Scientist: The binder covers a strand and a neighbouring helix on a bacterial HotDog ACOT-type domain-containing protein.

The target sequence is: MALEALKTCRLIKSEDLNHHGTLFAGRCAEWFVESGFIAVAAKLDPRTVVCLKIHGMEFLHPVTLGSVLTFESRIVATGRSTIVVYVKSFESKTPDRIYSDGFITFCHVDEHTHACPHGLSASPETPEEIELNLAAKELLARRKKA

The starting minibinder, our first template, has 83 residues: SDEFAELVDPDMTKEEFLDIVEGNPNAVQMDLGDVAFAASKNYVYRYSDGRLYRYRAEDVDKVENPYADLLRAILPIFRRYGR

Predicted structure:
């Protein structure tokens, strides 16, 4: 069974652009995190989910006015209270050309913002899904040792 | 130049920065490889080139360096999605 993916799309408008006429990295970062949050909020009450860390998110080419940027997000690994989402973005006309990608670690919390179990799991099947799961588990293991 | 940045540590490894932020439950961290950020209620931190800089949250909108758009983005991310 493949890891479930959710998609969101953004039309690039003049307000999204820096003085060079390309998409602000900060605007992309906000959309990137929102996309990751939505993947978790589709399964848990959004009030019980907090972001801990964003990993990666290199901007691999410029994106300009009038482009449509698609963000694809999926839960790729879980700990007891932690949830790792992989997000990739690409211009919708060229889906094979990644604009940015990375991982986001979220945590499930109670009313007092203490970590608590969520009961979710990820079941990777394809080689790509397995690679993402292993990369995400390495990030979780590093955080646990910290 | 960046008149709003306070140099907090002139000689820090990236691993040292990440460990400090991991220990702070009231911060959101963004690790972009060559540069990393963390946001908390009153401060934004930028780690780059072995150095740790700090910005007051209220000054971030005034910053005019290459990091400015990411500095401005991490505050709303912290406020909306952080602990």
């Amino acid at each position: 069974m493949a890891l479930e993916a959710l998609k969101t799309c953004r039309l690039i408008k003049s307000e999204d652009l820096n003085h060079h006429g390309t998409l602000f990295a900060g605007r992309c970062a906000e959309w990137f995190v929102e996309s990751g949050f939505i993947a978790v909020a589709a399964k848990l009450d959004p009030r019980t989910v907090v972001c801990l860390k964003i990993h990666g998110m290199e901007f691999l080419h410029p994106v300009t006015l009038g482009s449509v940027l698609t963000f694809e997000s999926r839960i790729v690994a879980t700990g007891r209270s932690t949830i790792v989402v992989y997000v990739k973005s690409f211009e919708s006309k060229t889906p094979d050309r990644i604009y940015s990608d990375g991982f986001i670690t979220f945590c499930h919390v109670d009313e007092h913002t203490h970590a608590c179990p969520h009961g979710l799991s990820a079941s990777p099947e394809t080689p790509e899904e397995i690679e993402l799961n292993l990369a995400a588990k390495e990030l979780l293991a590093r955080r646990k040792k910290a | 130049s960046d008149e709003f940045a306070e140099l907090v540590d002139p000689d820090m490894t990236k691993e040292e920065f990440l460990d400090i932020v991991e220990g702070n439950p009231n911060a959101v961290q963004m690790d972009l490889g060559d540069v990393a950020f963390a946001a908390s209620k009153n401060y934004v931190y930028r780690y780059s080139d072995g150095r740790l800089y700090r910005y007051r949250a209220e000054d971030v909108d005034k910053v005019e360096n290459p990091y400015a758009d990411l500095l401005r983005a991490i505050l709303p991310i912290f406020r909306r999605y952080g602990r």

Colleague: All structures and outcomes here are computed predictions, untested by experiment. Each variant of the binder is compared with the template, the best design so far.

Scientist: Binder Asp69, in helix 3, touches target Phe24 and Ala25 and hydrogen-bonds to the latter's backbone. Would Asp69→Phe lose grip?

Colleague: Yes, its predicted grip loosens greatly. The ring touches only target Phe24. Binder Ile77 gains target Ile54, while binder Met30 loses target Met57. The lost hydrogen bond probably matters, since a phenyl ring cannot replace it.

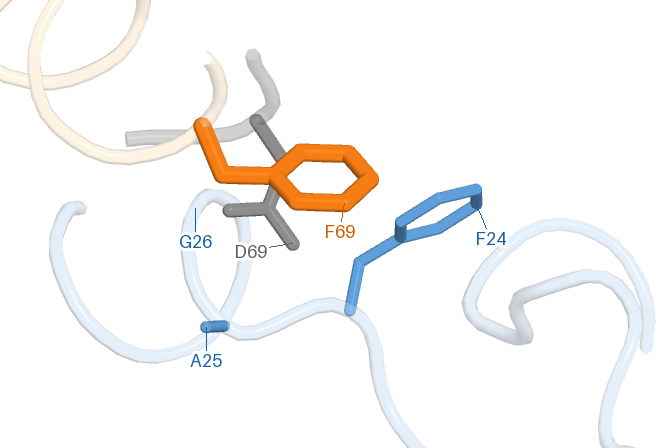
Asp69→Phe beside target Phe24, Ala25 and Gly26, with the old side chain gray, the new orange and the target blue. These views use one predicted model apiece and draw its polar contacts as dashes; the text follows the consensus of the predictions, so the two can differ.

Scientist: Glu22, in helix 1, forms salt bridges with target Lys53 and Arg143; Leu70, in helix 3, rests against target Ala25. Glu22→Gln/Leu70→Gln would impair recognition. True?

Colleague: True, predicted recognition suffers badly. Gln22 hydrogen-bonds to target Arg143's backbone but forms neither salt bridge. Gln70 has no lasting contact, and binder Asp69 loses its hydrogen bond. Lost charge and lost packing could both contribute.

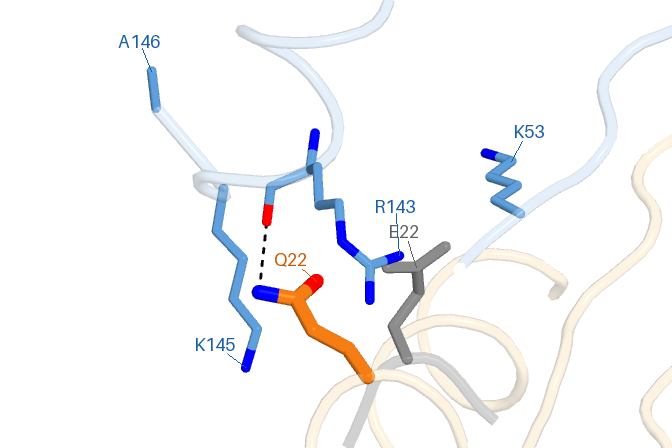
Glu22→Gln with target Lys53, Arg143 and Ala146.

Scientist: Ala73, in helix 3, sits against target Gly26, and loop residue Gly82 grazes target Val50 and Cys51. Is Ala73→Asn/Gly82→Phe predicted to strengthen or weaken binding?

Colleague: Predicted to weaken it greatly. No reliable binding arrangement emerges, so contacts cannot explain why. Either larger side chain might crowd the interface.

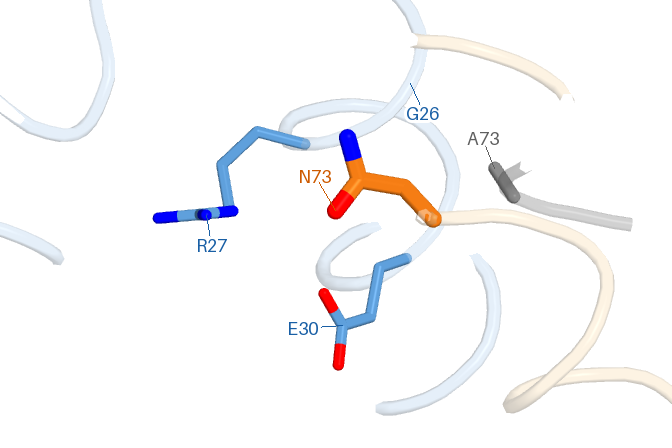
Ala73→Asn with target Gly26, Arg27 and Glu30.

Scientist: In helix 1, Leu18 brushes target Lys53, and Glu22 has its salt bridges. Would Leu18→Val/Glu22→Asp lose grip?

Colleague: No, its predicted grip tightens, and this becomes the template. Val18 still only brushes the lysine. Asp22 keeps the salt bridges and adds a backbone hydrogen bond with target Arg143. The shorter acid may fit these basic residues better, though neither substitution is tested alone.

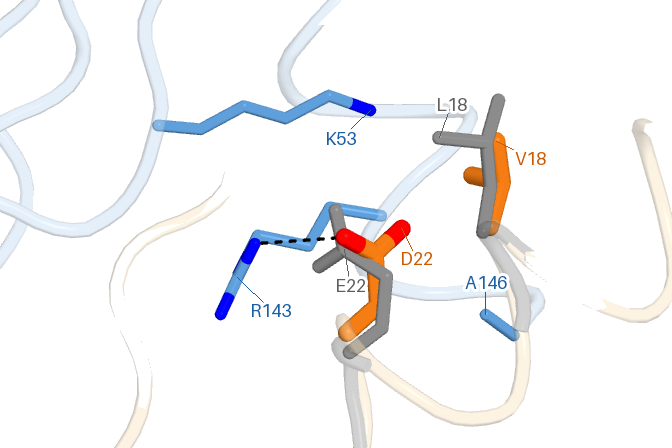
Leu18→Val/Glu22→Asp with target Lys53, Arg143 and Ala146.

Scientist: Pro76, in helix 3, scarcely reaches target Glu30. Pro76→Ser would impair recognition. True?

Colleague: Not true; predicted recognition improves, and Ser76 joins the template. It hydrogen-bonds to target Glu30. Binder Arg83 gains packing against target Val50, while binder Asp69 loses packing against target Ala25. The hydroxyl probably suits the acid, and removing proline may also steady the helix.

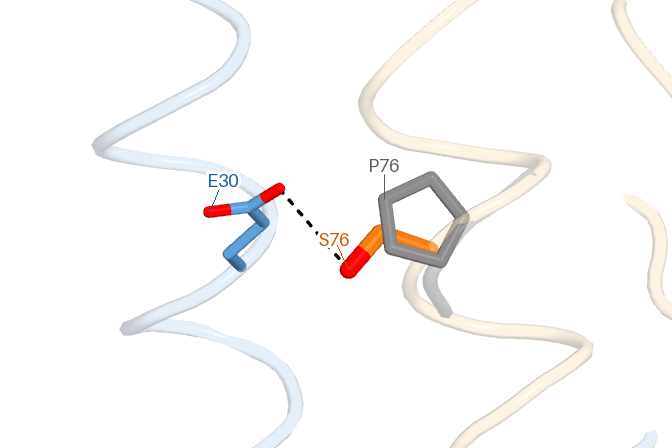
Pro76→Ser with target Glu30.

Scientist: In helix 1, Val21 has no lasting contact, while Asp22 pairs with target Lys53 and Arg143. Does Val21→Ala/Asp22→Tyr strengthen or weaken predicted binding?

Colleague: It is predicted to weaken it. Tyr22 lies against target Lys53, His55 and Arg143 and hydrogen-bonds to target Thr105. These contacts apparently cannot replace the salt bridges, although Ala21 may contribute.

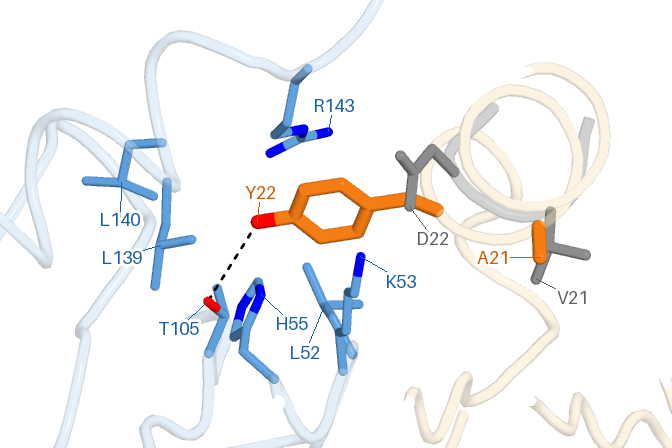
Val21→Ala/Asp22→Tyr with target Lys53, His55, Thr105 and Arg143.

Scientist: Val28, in strand 1, touches target Cys51, and Ala73 meets target Gly26. Would Val28→Ile/Ala73→Trp lose grip?

Colleague: Yes, its modelled grip loosens sharply. Ile28 keeps its contact, Trp73 reaches target Ala29, Val33 and Ile54, and binder Arg83 gains hydrogen bonds. But binder Leu32 and Asp69 lose packing against target Met57 and Phe24, respectively, and binder Asp22 loses its backbone hydrogen bond. The bulky ring may shift the whole binder.

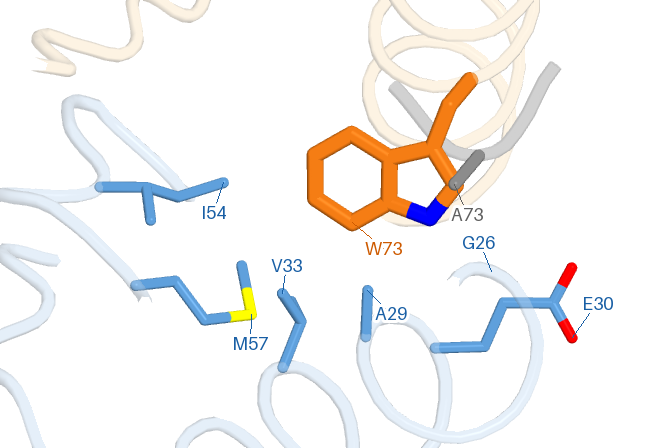
Ala73→Trp with target Gly26, Ala29, Val33 and Ile54.

Scientist: Loop residue Leu32 touches target Met57, while Asp69 hydrogen-bonds to the backbone of target Ala25 and Gly26. Leu32→Ala/Asp69→Ile would impair recognition. True?

Colleague: True, predicted recognition falls steeply. Ala32 has no lasting contact, and Ile69 touches only target Phe24. Aspartate can accept hydrogen bonds from exposed amides at a helix's start, which may explain why both hydrophobic replacements fare poorly. Losing leucine could add to the cost.

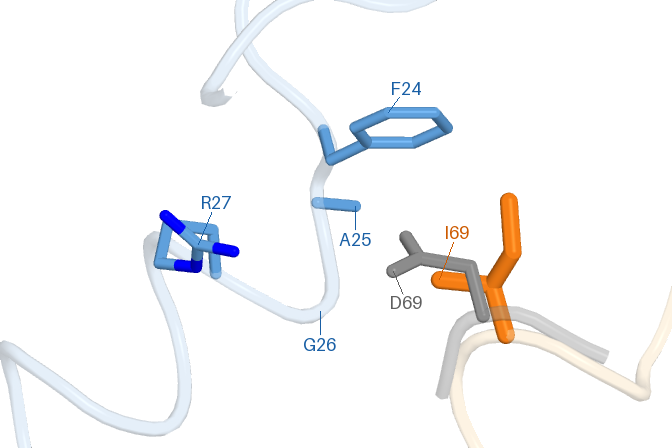
Asp69→Ile with target Phe24, Ala25 and Gly26.

Scientist: Loop residue Glu64 has no stable contact, and Ile74, in helix 3, grazes target Ile54. Is Glu64→Asp/Ile74→Val predicted to strengthen or weaken binding?

Colleague: Neither; predicted binding stays about the same, and the template stands. Neither new residue holds a target contact, so these conservative changes probably remove little.

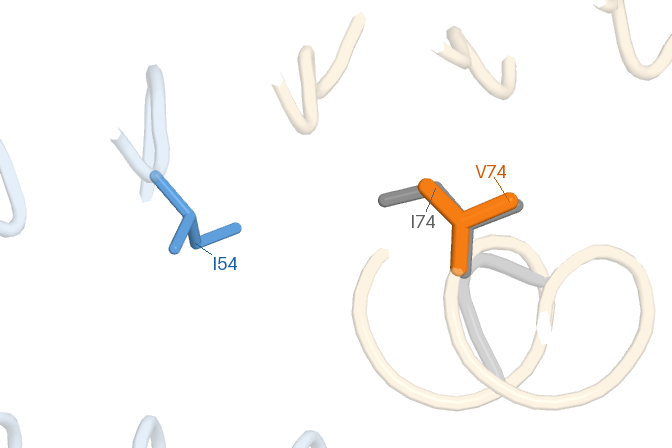
Ile74→Val with target Ile54.

Scientist: Neither Pro10, in a loop, nor Val21 engages the target steadily. Would Pro10→Lys/Val21→Ala lose grip?

Colleague: No, its predicted grip is much the same, and neither substitution is kept. Lys10 finds no steady partner, and Ala21 just brushes target Arg143. This suggests that Tyr22 caused the earlier decline.

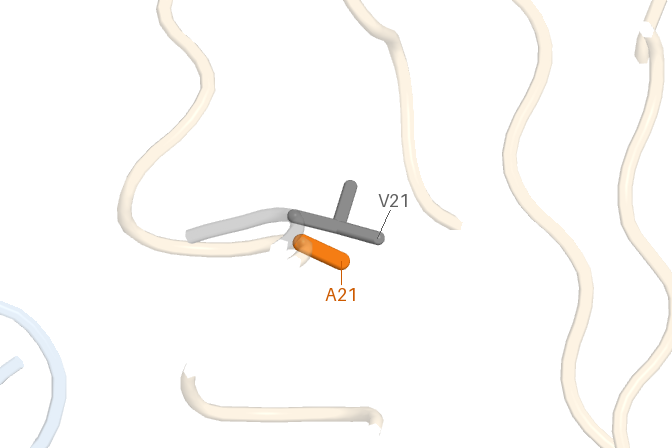
Val21→Ala, with no target residue near enough to draw.

Scientist: Ala73 rests against target Gly26. Ala73→Asn alone would impair recognition. True?

Colleague: True, predicted recognition is severely impaired. Asn73 still touches that glycine and hydrogen-bonds to its backbone, but binder Asp69 loses its bond to target Ala25, and binder Ile77 loses target Glu30. The larger side chain seems to disturb its neighbours.

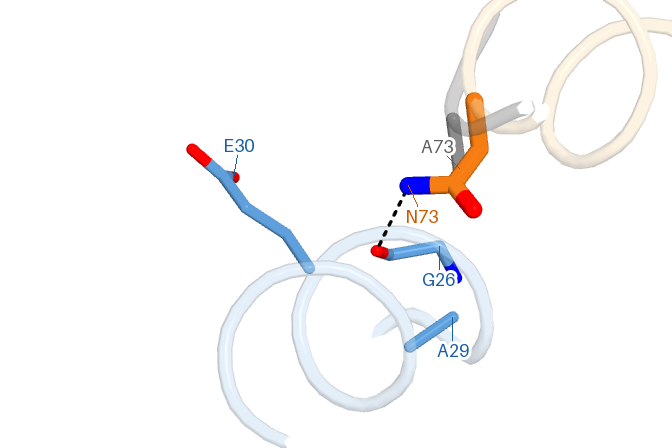
Ala73→Asn with target Gly26, Ala29 and Glu30.

Scientist: Ala36, in strand 2, and Ala68, in helix 3, lack steady target contacts. Does Ala36→Val/Ala68→Gly strengthen or weaken predicted binding?

Colleague: Neither; predicted binding hardly moves, so the template stays. The replacements also lack such contacts, which likely explains it.

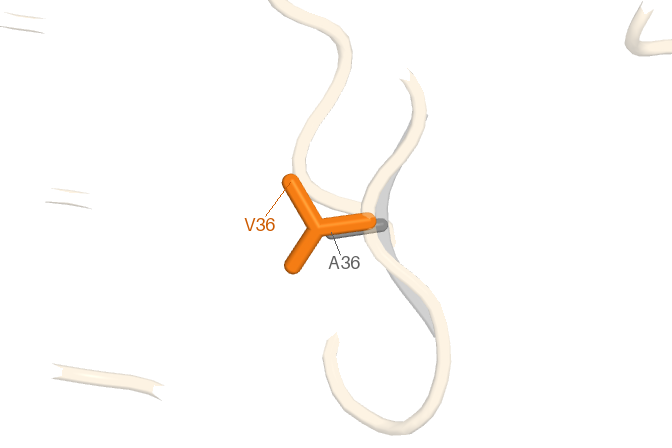
Ala36→Val, with no target residue close enough to show.

Scientist: Back at Ala73, against target Gly26, would Ala73→Gly lose grip?

Colleague: No, its computed grip holds about level, and the template keeps alanine. Gly73 skims target Gly26 and Glu30. Binder Ser76 gains packing against that glutamate, while binder Arg83 loses target Val50. Smallness appears to matter more here than the methyl group itself.

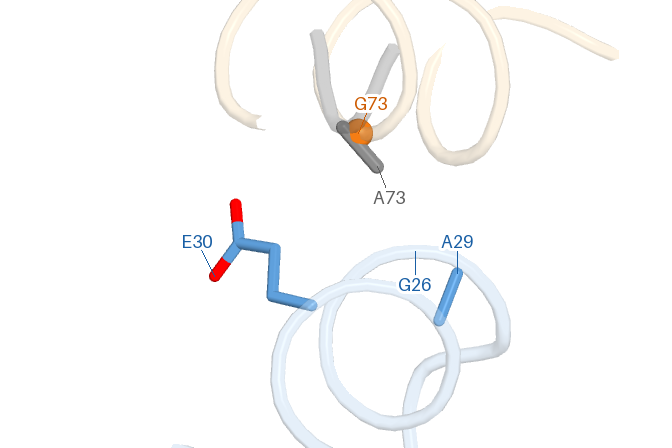
Ala73→Gly with target Gly26, Ala29 and Glu30.

Scientist: Asp31, in strand 1, pairs backbone to backbone with target Ile54 and Gly56. Ile77, in helix 3, touches target Ala29, Glu30 and Val33. Asp31→Leu/Ile77→Val would impair recognition. True?

Colleague: True, predicted recognition declines. Leu31 touches target Lys53 and extends the pairing to target Met57, and binder Leu32 gains target Phe59. Val77, however, keeps only target Val33. Thinner helix packing or loss of the acid may outweigh the gains.

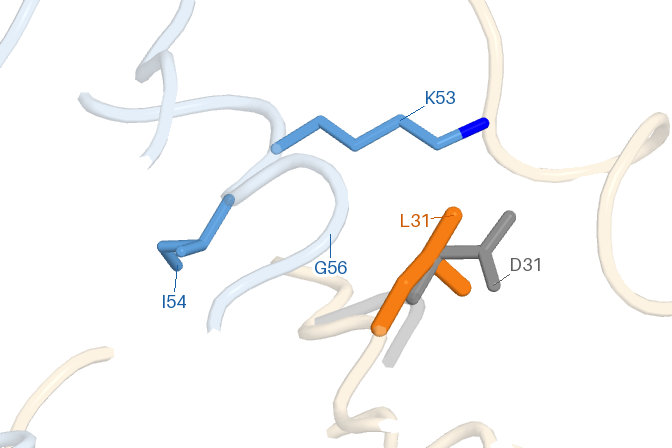
Asp31→Leu with target Lys53, Ile54 and Gly56.

Scientist: Val28 touches target Cys51, and Asp31 has its backbone pairing. Is Val28→Leu/Asp31→Gly predicted to strengthen or weaken binding?

Colleague: Predicted to weaken it. Leu28 touches target Cys51, Leu52 and Ile54, and Gly31 pairs with target Ile54 and Met57. Binder Leu32 and Gly33 gain contacts, but binder Gln29 loses its backbone bond to target Leu52. Added bulk or flexibility may distort the strand.

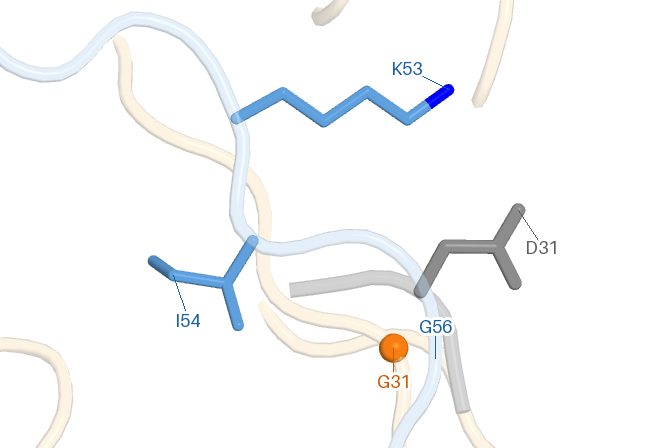
Asp31→Gly with target Lys53, Ile54 and Gly56.

Scientist: Gln29, near Asp31 in the paired strand, bonds to the backbone of target Leu52 and Ile54 and touches target Lys53. Would Gln29→Val/Asp31→Ser lose grip?

Colleague: Yes, its predicted grip loosens. Both positions keep their contacts, Ser31 adds pairing with target Met57, and binder Leu32 gains target Phe59, so contacts do not explain the decline. Every variant replacing Asp31 fares worse, hinting that the acid helps, but each carries another substitution.

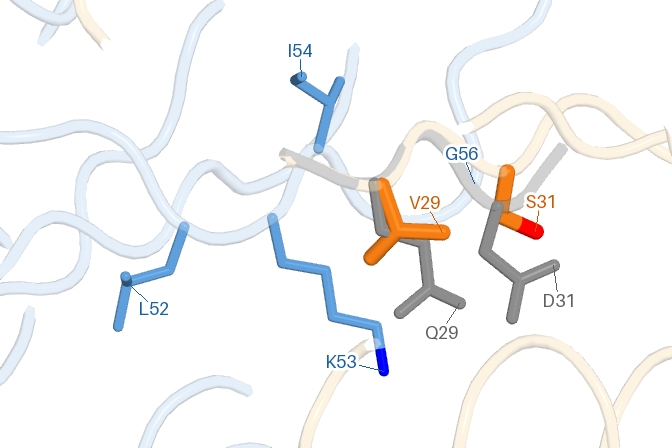
Gln29→Val/Asp31→Ser with target Leu52, Lys53, Ile54 and Gly56.

Scientist: Which design is best overall?

Colleague: The one carrying Leu18→Val/Glu22→Asp/Pro76→Ser, predicted to bind far better than the start, with a confidently modelled interface.

Its sequence is: SDEFAELVDPDMTKEEFVDIVDGNPNAVQMDLGDVAFAASKNYVYRYSDGRLYRYRAEDVDKVENPYADLLRAILSIFRRYGR

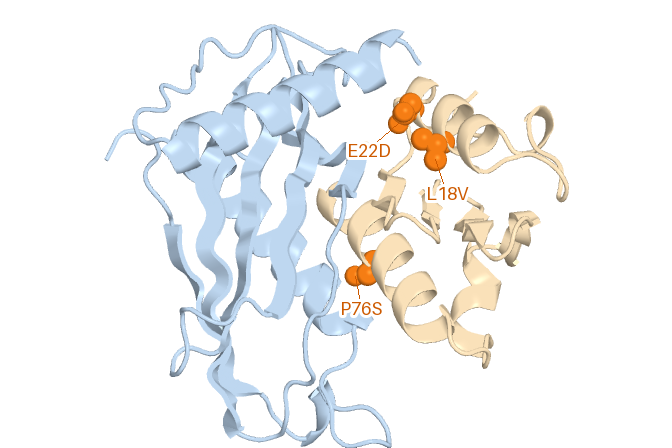
The whole final complex, target pale blue and binder pale orange, with side chains that differ from the start as orange spheres.

Scientist: What does this target want from a binder?

Colleague: The predictions favor an acid at binder position 22, possibly best as aspartate, facing target Lys53 and Arg143. They favor backbone pairing through binder Gln29 and Asp31, flanked by hydrophobic Val28 and Leu32.

Along binder helix 3, they favor Asp69 bonding to the start of the target helix, alanine or glycine at 73, and a serine at 76 for target Glu30. Binder Leu70, Ile77 and Tyr81 supply hydrophobic packing, though none is tested alone.

They argue against bulk at 73, hydrophobic residues at 69 and, less certainly, losing the acid at 22 or 31. Extra contacts are no guarantee of better predicted binding, especially when they displace existing ones.